Engineer: The target is archaeal V-type ATP synthase subunit F: MDDVEMEVAIATTEEMAKGFLLAGFRRVWYPPGEDYTQSLREWFERQVKDEVGIIFIASRLYEKVKDMAERLERERRAYPVVVTIPEGEGEEDPIRRIIKRAIGIEIREGSI

The starting nanobody, numbered sequentially along its chain, is: EVQLVESGGGLVQAGGSLRLSCVASGITVADESLAWYRQPPGNERDWVATITDTGTYYADSVKGRFTVSRDNAKNTLYLQMNSLEPEDTATYYCWDTYRPIWGQGTLVTVSS

The predicted pose of the binder on its target:
Amino acid sequence: MDDVEMEVAIATTEEMAKGFLLAGFRRVWYPPGEDYTQSLREWFERQVKDEVGIIFIASRLYEKVKDMAERLERERRAYPVVVTIPEGEGEEDPIRRIIKRAIGIEIREGSI
Amino acid sequence: EVQLVESGGGLVQAGGSLRLSCVASGITVADESLAWYRQPPGNERDWVATITDTGTYYADSVKGRFTVSRDNAKNTLYLQMNSLEPEDTATYYCWDTYRPIWGQGTLVTVSS
Repeated sequence: MDDVEMEVAIATTEEMAKGFLLAGFRRVWYPPGEDYTQSLREWFERQVKDEVGIIFIASRLYEKVKDMAERLERERRAYPVVVTIPEGEGEEDPIRRIIKRAIGIEIREGSI
Repeated sequence: EVQLVESGGGLVQAGGSLRLSCVASGITVADESLAWYRQPPGNERDWVATITDTGTYYADSVKGRFTVSRDNAKNTLYLQMNSLEPEDTATYYCWDTYRPIWGQGTLVTVSS
């Protein structure tokens, strides 16, 4: 199982993102305020430029970068893989399961 | 590790000017997308200005009055605020798009 060579990037709500930051994730984004589309797109482009392995992005945020994600598929890029995460009830378990399955590491206590 | 420290806030009369500074450590200002946000008392954070390697961008409410800039040698972001109005009263924060790190803020109070 690969260890830390493939990076993970996460765009989600402020509350969830802060949990990921406390867990030691380095590539995390959340809406800094209203009118966040340009900020999100700049963040997304940076992850693509840096060739991160996987981008987890909340479904509502994905709408703002969908064109960029579809462009990656048309260009047949190996990285990044873009995975949407549900924004449902804010339950921790679904997000933790998605991340664990995709990167193969356990989320430490204190993470989301 | 990554730290943003704002300064330069204070009390100023309407029509006056202030320059805010945000000193960064742990990142290289030239490589980042950096922004100023402000939070008026009892309100949500509003975007003010952004500087990227390709340009500067401003909210309509401050365009023509505020100028964002940076000094890469000092690793510092600036906000020059002219023609201040009471509606500009807020705590001003600098913010890093790629690592959602906030400074602690600097208070600007504009008296009528």

Analyst: All structures here are modeled, so every effect on binding is a prediction rather than a measurement.

Engineer: The first round puts T97Y in the binder's CDR3. What happens?

Analyst: It is predicted to destabilize the complex greatly. In the parent sequence, meaning the best design so far, T97 rests against W43 on a target helix. With tyrosine, the model finds no reliable binding arrangement, so there are no new contacts to interpret. A large ring may simply not fit where threonine does.

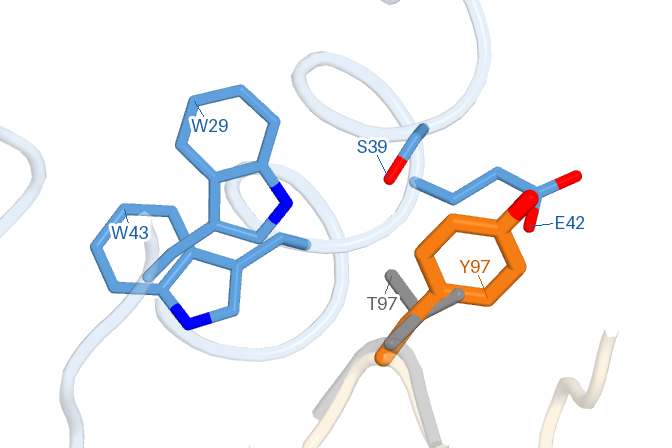
T97Y overlaid on the parent pose, with the old side chain in gray, the new one in orange, and target W29, S39, E42 and W43 in blue. Each close-up shows one of several predicted models, with close polar atoms joined by dashes; the text counts only contacts that most of the models share.

Engineer: What about W95R, also in CDR3?

Analyst: The variant is far less likely to bind, by the model. Binder W95 lies against the target's loop residues W29 and P32 and helical S39, whereas the arginine variant cannot be placed with confidence. Arginine replaces a broad aromatic face with a flexible, charged chain, which probably suits this largely nonpolar patch poorly.

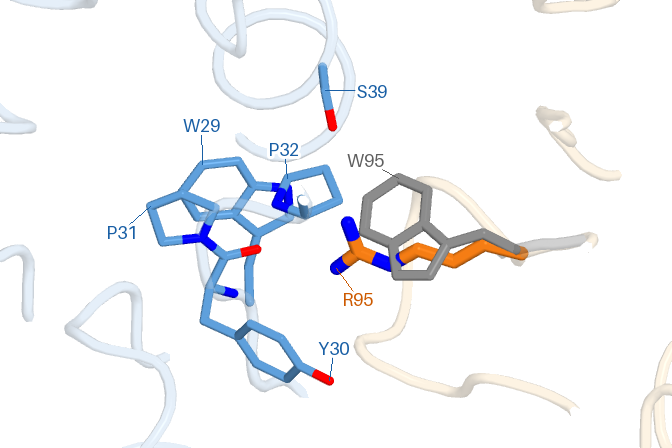
W95R superimposed on the parent pose beside target W29, Y30, P32 and S39.

Engineer: How does a small side chain fare there, with W95A?

Analyst: The prediction is a strongly destabilized complex, with no dependable pose. Alanine is nonpolar, but its methyl group presumably cannot span target W29, P32 and S39 as tryptophan does.

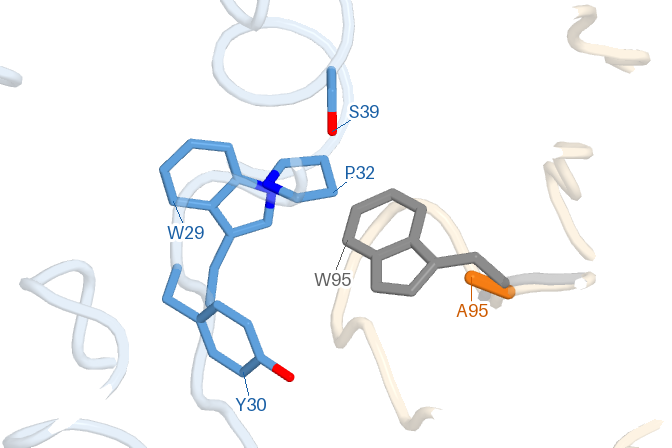
W95A laid onto the parent pose near target W29, Y30, P32 and S39.

Engineer: And an acidic one, W95D?

Analyst: Binding becomes much less likely, by the model, and no clear arrangement emerges. Aspartate gives up the ring that covers target W29 and P32, and burying its charge there would likely mean shedding water for little return.

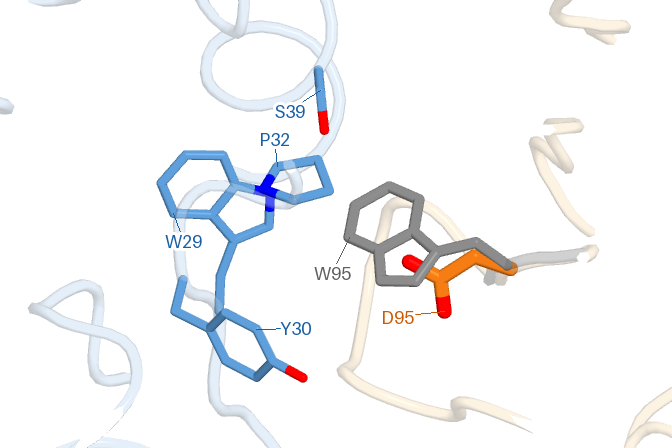
W95D set on the parent pose, with target W29, Y30, P32 and S39.

Engineer: The next round combines neighboring CDR3 mutations, T97I/Y98R. What is the result?

Analyst: Together they are predicted to destabilize the complex severely. In the parent, T97 and Y98 both touch target W43, and Y98 also lies along target R46. The variant has no trustworthy pose. Isoleucine adds bulk and arginine could repel R46, but this round cannot separate their effects.

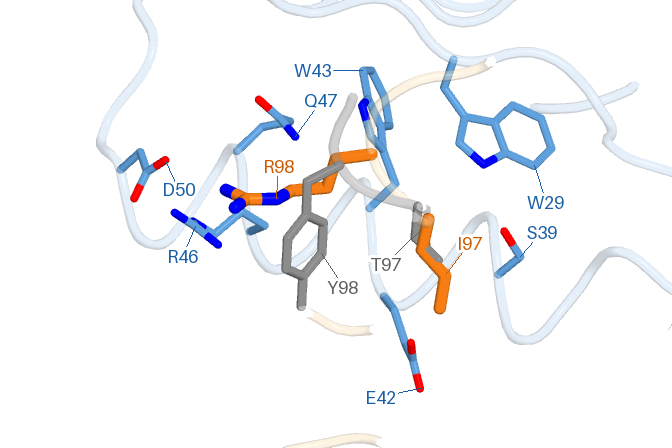
T97I/Y98R overlaid on the parent pose among target residues including E42, W43 and R46.

Engineer: What does W95Y do, exchanging one aromatic residue for another?

Analyst: By the model, it leaves the nanobody far less likely to bind. No convincing arrangement replaces tryptophan's packing against target W29, P32 and S39. Since tyrosine joins arginine, alanine and aspartate in faring poorly, the size and shape of the indole ring seem to matter.

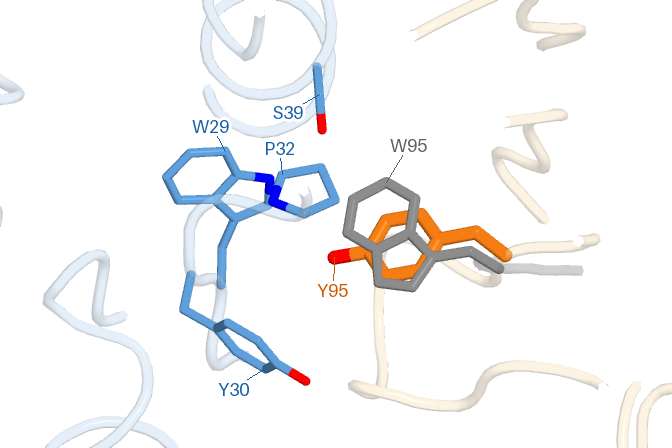
W95Y with target W29, Y30, P32 and S39.

Engineer: How about Y98K on its own?

Analyst: A large destabilization is predicted, and the binder's placement becomes uncertain. Tyrosine offers a flat surface to target W43 and R46. Lysine removes that surface and brings a positive charge toward the arginine, either of which could account for the loss.

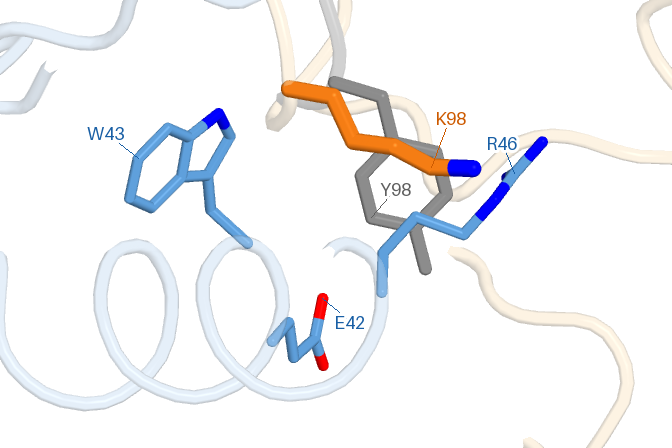
Y98K superimposed on the parent pose next to target E42, W43 and R46.

Engineer: Over in CDR1, what comes of V29I?

Analyst: The design is about as likely to bind as before, by the model. Neither valine nor isoleucine keeps a stable contact with the target, which may be why the extra carbon matters little. The starting design remains the parent sequence.

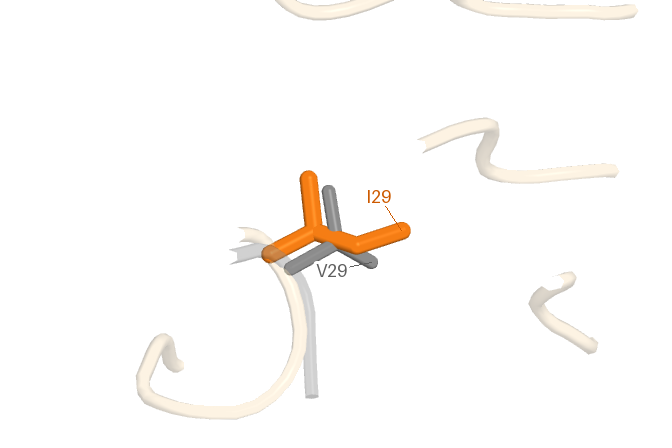
V29I, with no target residue near enough to be drawn.

Engineer: What about T50R/P100R, in CDR2 and CDR3?

Analyst: This pair is predicted to destabilize the complex heavily. Binder T50 only grazes target E42, while P100 nestles against target L21, V28 and Y30. With both arginines, the model settles on no reliable pose. A long, charged chain looks ill suited to proline's nonpolar surroundings, though either mutation could be responsible.

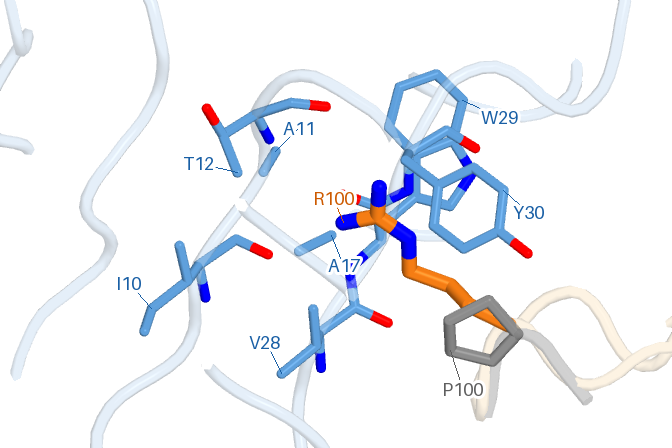
P100R laid onto the parent pose, with target residues including V28, W29 and Y30.

Engineer: Back in CDR3, how does T97L do?

Analyst: It makes binding far less likely, by the model. Threonine's contact with target W43 gives way to an unresolved arrangement. Leucine often packs well against tryptophan, so I infer that this spot has limited room, prefers a polar group, or both.

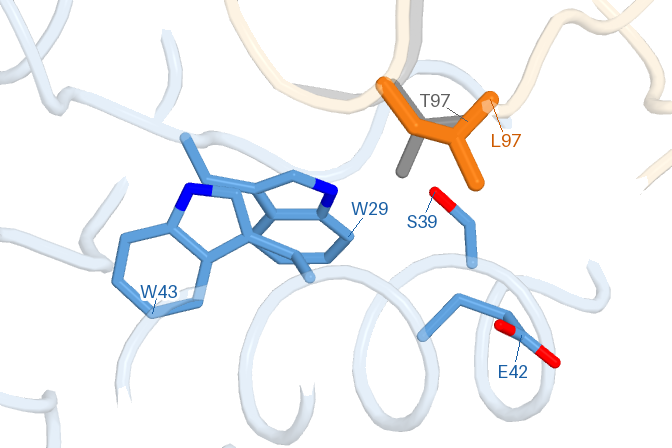
T97L beside target W29, S39, E42 and W43.

Engineer: And S33N/T50Y, in CDR1 and CDR2?

Analyst: The complex is predicted to be much less stable. Binder S33 hydrogen-bonds to target E42 in the parent, with T50 just brushing the same residue, and the variant cannot be positioned reliably. Both mutations add bulk and may crowd the target helix, but neither is tested alone.

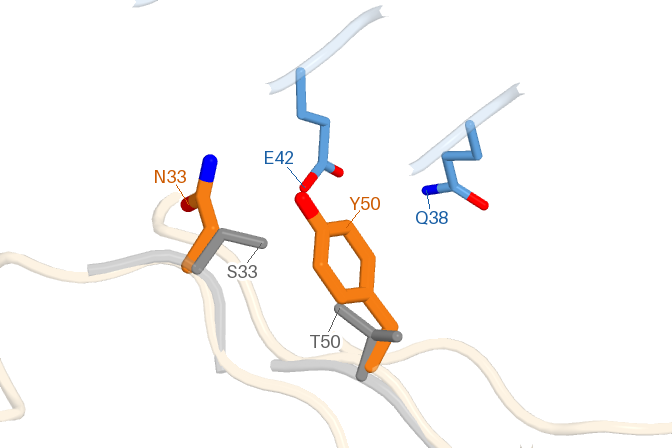
S33N/T50Y overlaid on the parent pose near target Q38 and E42.

Engineer: What does the model make of T97R?

Analyst: It predicts strong destabilization, with no credible pose to replace the one where threonine meets target W43. Target E42 is nearby, but an opposite charge is apparently not enough. As with tyrosine and leucine, size may be the obstacle. The parent sequence is still the starting one.

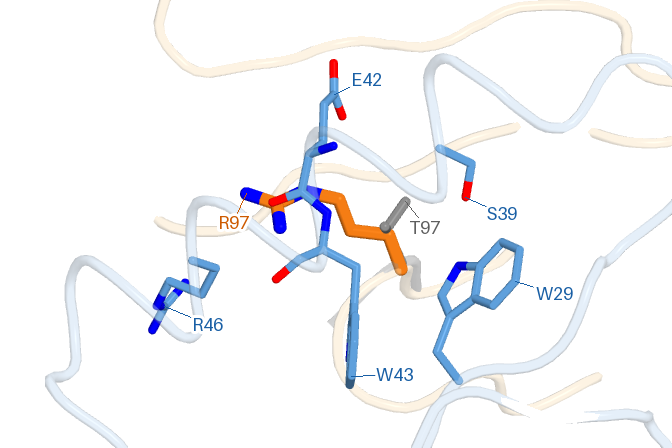
T97R set on the parent pose among target W29, S39, E42, W43 and R46.

Engineer: Next is Y57H/T97D, in CDR2 and CDR3. How does it fare?

Analyst: It is far more likely to bind, by the model, and becomes the parent sequence. Where Y57 only skims target Q38, H57 packs against it. Position 97 trades its contact with target W43 for a hydrogen bond to S39 and packing against S39 and E42. Aspartate is short and polar, which plausibly suits a spot where larger residues fare poorly.

Elsewhere, binder S33 now packs against target E42 and binder T50 against Q38, and binder R45 gains a backbone-to-backbone hydrogen bond with target E34. Binder W95 loses its packing against W29 and S39. The interface seems to resettle, and the gain cannot be assigned to either mutation alone.

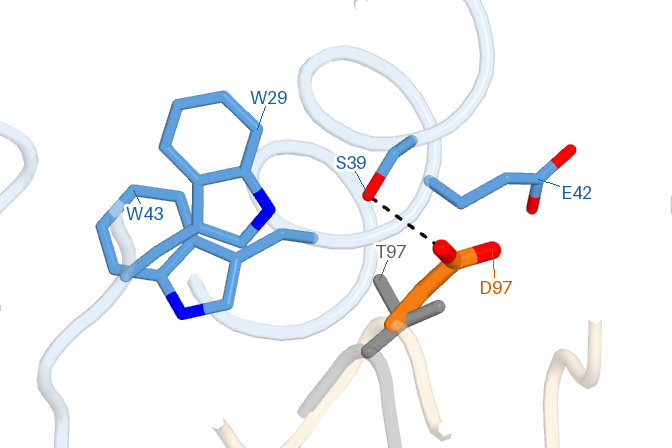
T97D with target W29, S39, E42 and W43.

Engineer: On that parent, what does Y98F do?

Analyst: Predicted stability is essentially unchanged, so the parent keeps Y98. Phenylalanine lies against target E42, W43 and R46 just as tyrosine does. Taken with the earlier lysine result, this suggests that the ring does the work and the hydroxyl is dispensable.

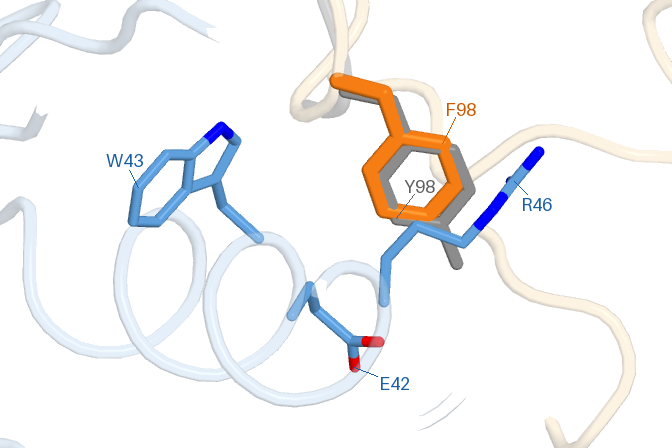
Y98F beside target E42, W43 and R46.

Engineer: What about T52S in CDR2?

Analyst: It is predicted to stabilize the complex and is carried forward. T52 hardly reaches target E42, whereas S52 hydrogen-bonds to it. Binder T54 also gains a hydrogen bond to E42, and binder D31 makes a backbone hydrogen bond to target R46. Dropping threonine's methyl group may let the hydroxyl turn toward the carboxylate and the loop sit closer.

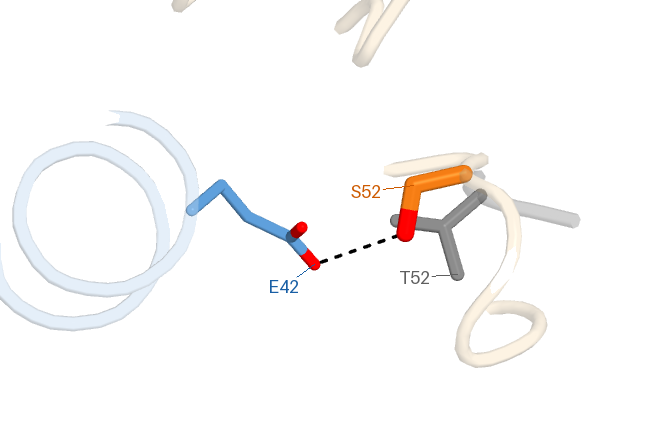
T52S next to target E42.

Engineer: How does D97N/Y98F compare with this parent?

Analyst: That variant is less likely to bind, by the model, so neither mutation is kept. N97 still lies against target S39 and hydrogen-bonds to its backbone and to target W29, but lacks aspartate's packing against E42. F98 retains the contacts with W43 and R46.

Binder S33 switches from packing against E42 to hydrogen-bonding with it, and H57 gains a hydrogen bond to target Q38. Meanwhile, binder R45 loses its backbone bond with target E34, and binder W47 its contact with Q38. Because Y98F alone is neutral on the previous parent, D97N is the likelier cause, though these mixed contact changes do not clearly explain why.

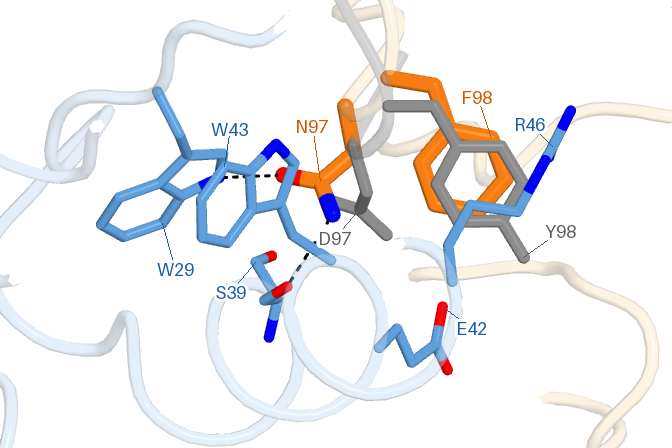
D97N/Y98F among target W29, S39, E42, W43 and R46.

Engineer: What happens with P100S in CDR3?

Analyst: Binding becomes more likely, by the model, and the mutation joins the parent sequence. Proline sits against target L21, V28 and Y30. Serine keeps the Y30 contact and exchanges the others for a hydrogen bond to the backbone of V28, while binder H57 gains one to target Q38. Loops often leave backbone groups available, and satisfying one with a small hydroxyl may outweigh the lost nonpolar packing.

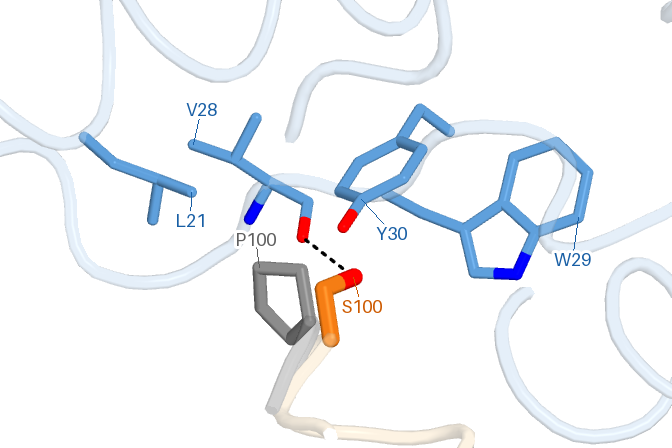
P100S with target L21, V28, W29 and Y30.

Engineer: Which design is best overall?

Analyst: The one carrying T52S/Y57H/T97D/P100S. By the model, it is far more likely to bind than the starting nanobody, and its interface is predicted with confidence. Its sequence is: EVQLVESGGGLVQAGGSLRLSCVASGITVADESLAWYRQPPGNERDWVATISDTGTHYADSVKGRFTVSRDNAKNTLYLQMNSLEPEDTATYYCWDDYRSIWGQGTLVTVSS

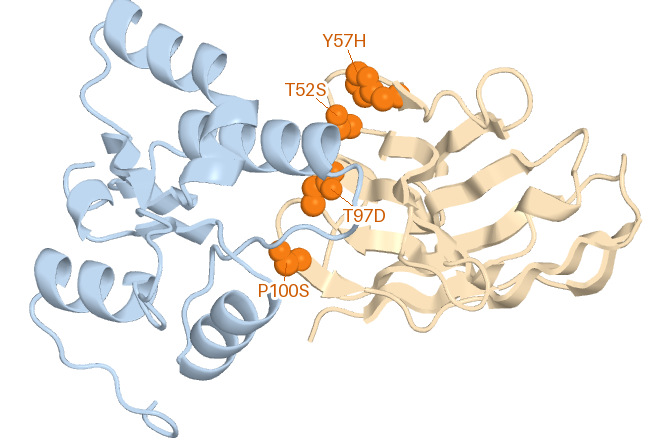
The whole final complex, with the target in pale blue, the binder in pale orange, and the side chains changed by T52S/Y57H/T97D/P100S as orange spheres.

Engineer: So what does this target want from a binder?

Analyst: The predictions favor aromatic packing combined with compact polar side chains. On the target's loop, binder Y37, W95 and W102 gather around P32, W102 hydrogen-bonds to Y30, and S100 reaches the backbone of V28. Along the target's helix, a tyrosine or phenylalanine at binder position 98 covers W43 and R46, and aspartate at 97 hydrogen-bonds to S39. From CDR2, the hydroxyls of S52 and T54 engage target E42, H57 meets Q38, and D53 forms a salt bridge with K49, although D53 and T54 are never varied.

The predictions argue against replacing W95, putting large side chains at 97, or trading the ring at 98 for a positive charge. Added bulk at 33, 50 and 100 also looks unfavorable, though that evidence comes only from paired mutations.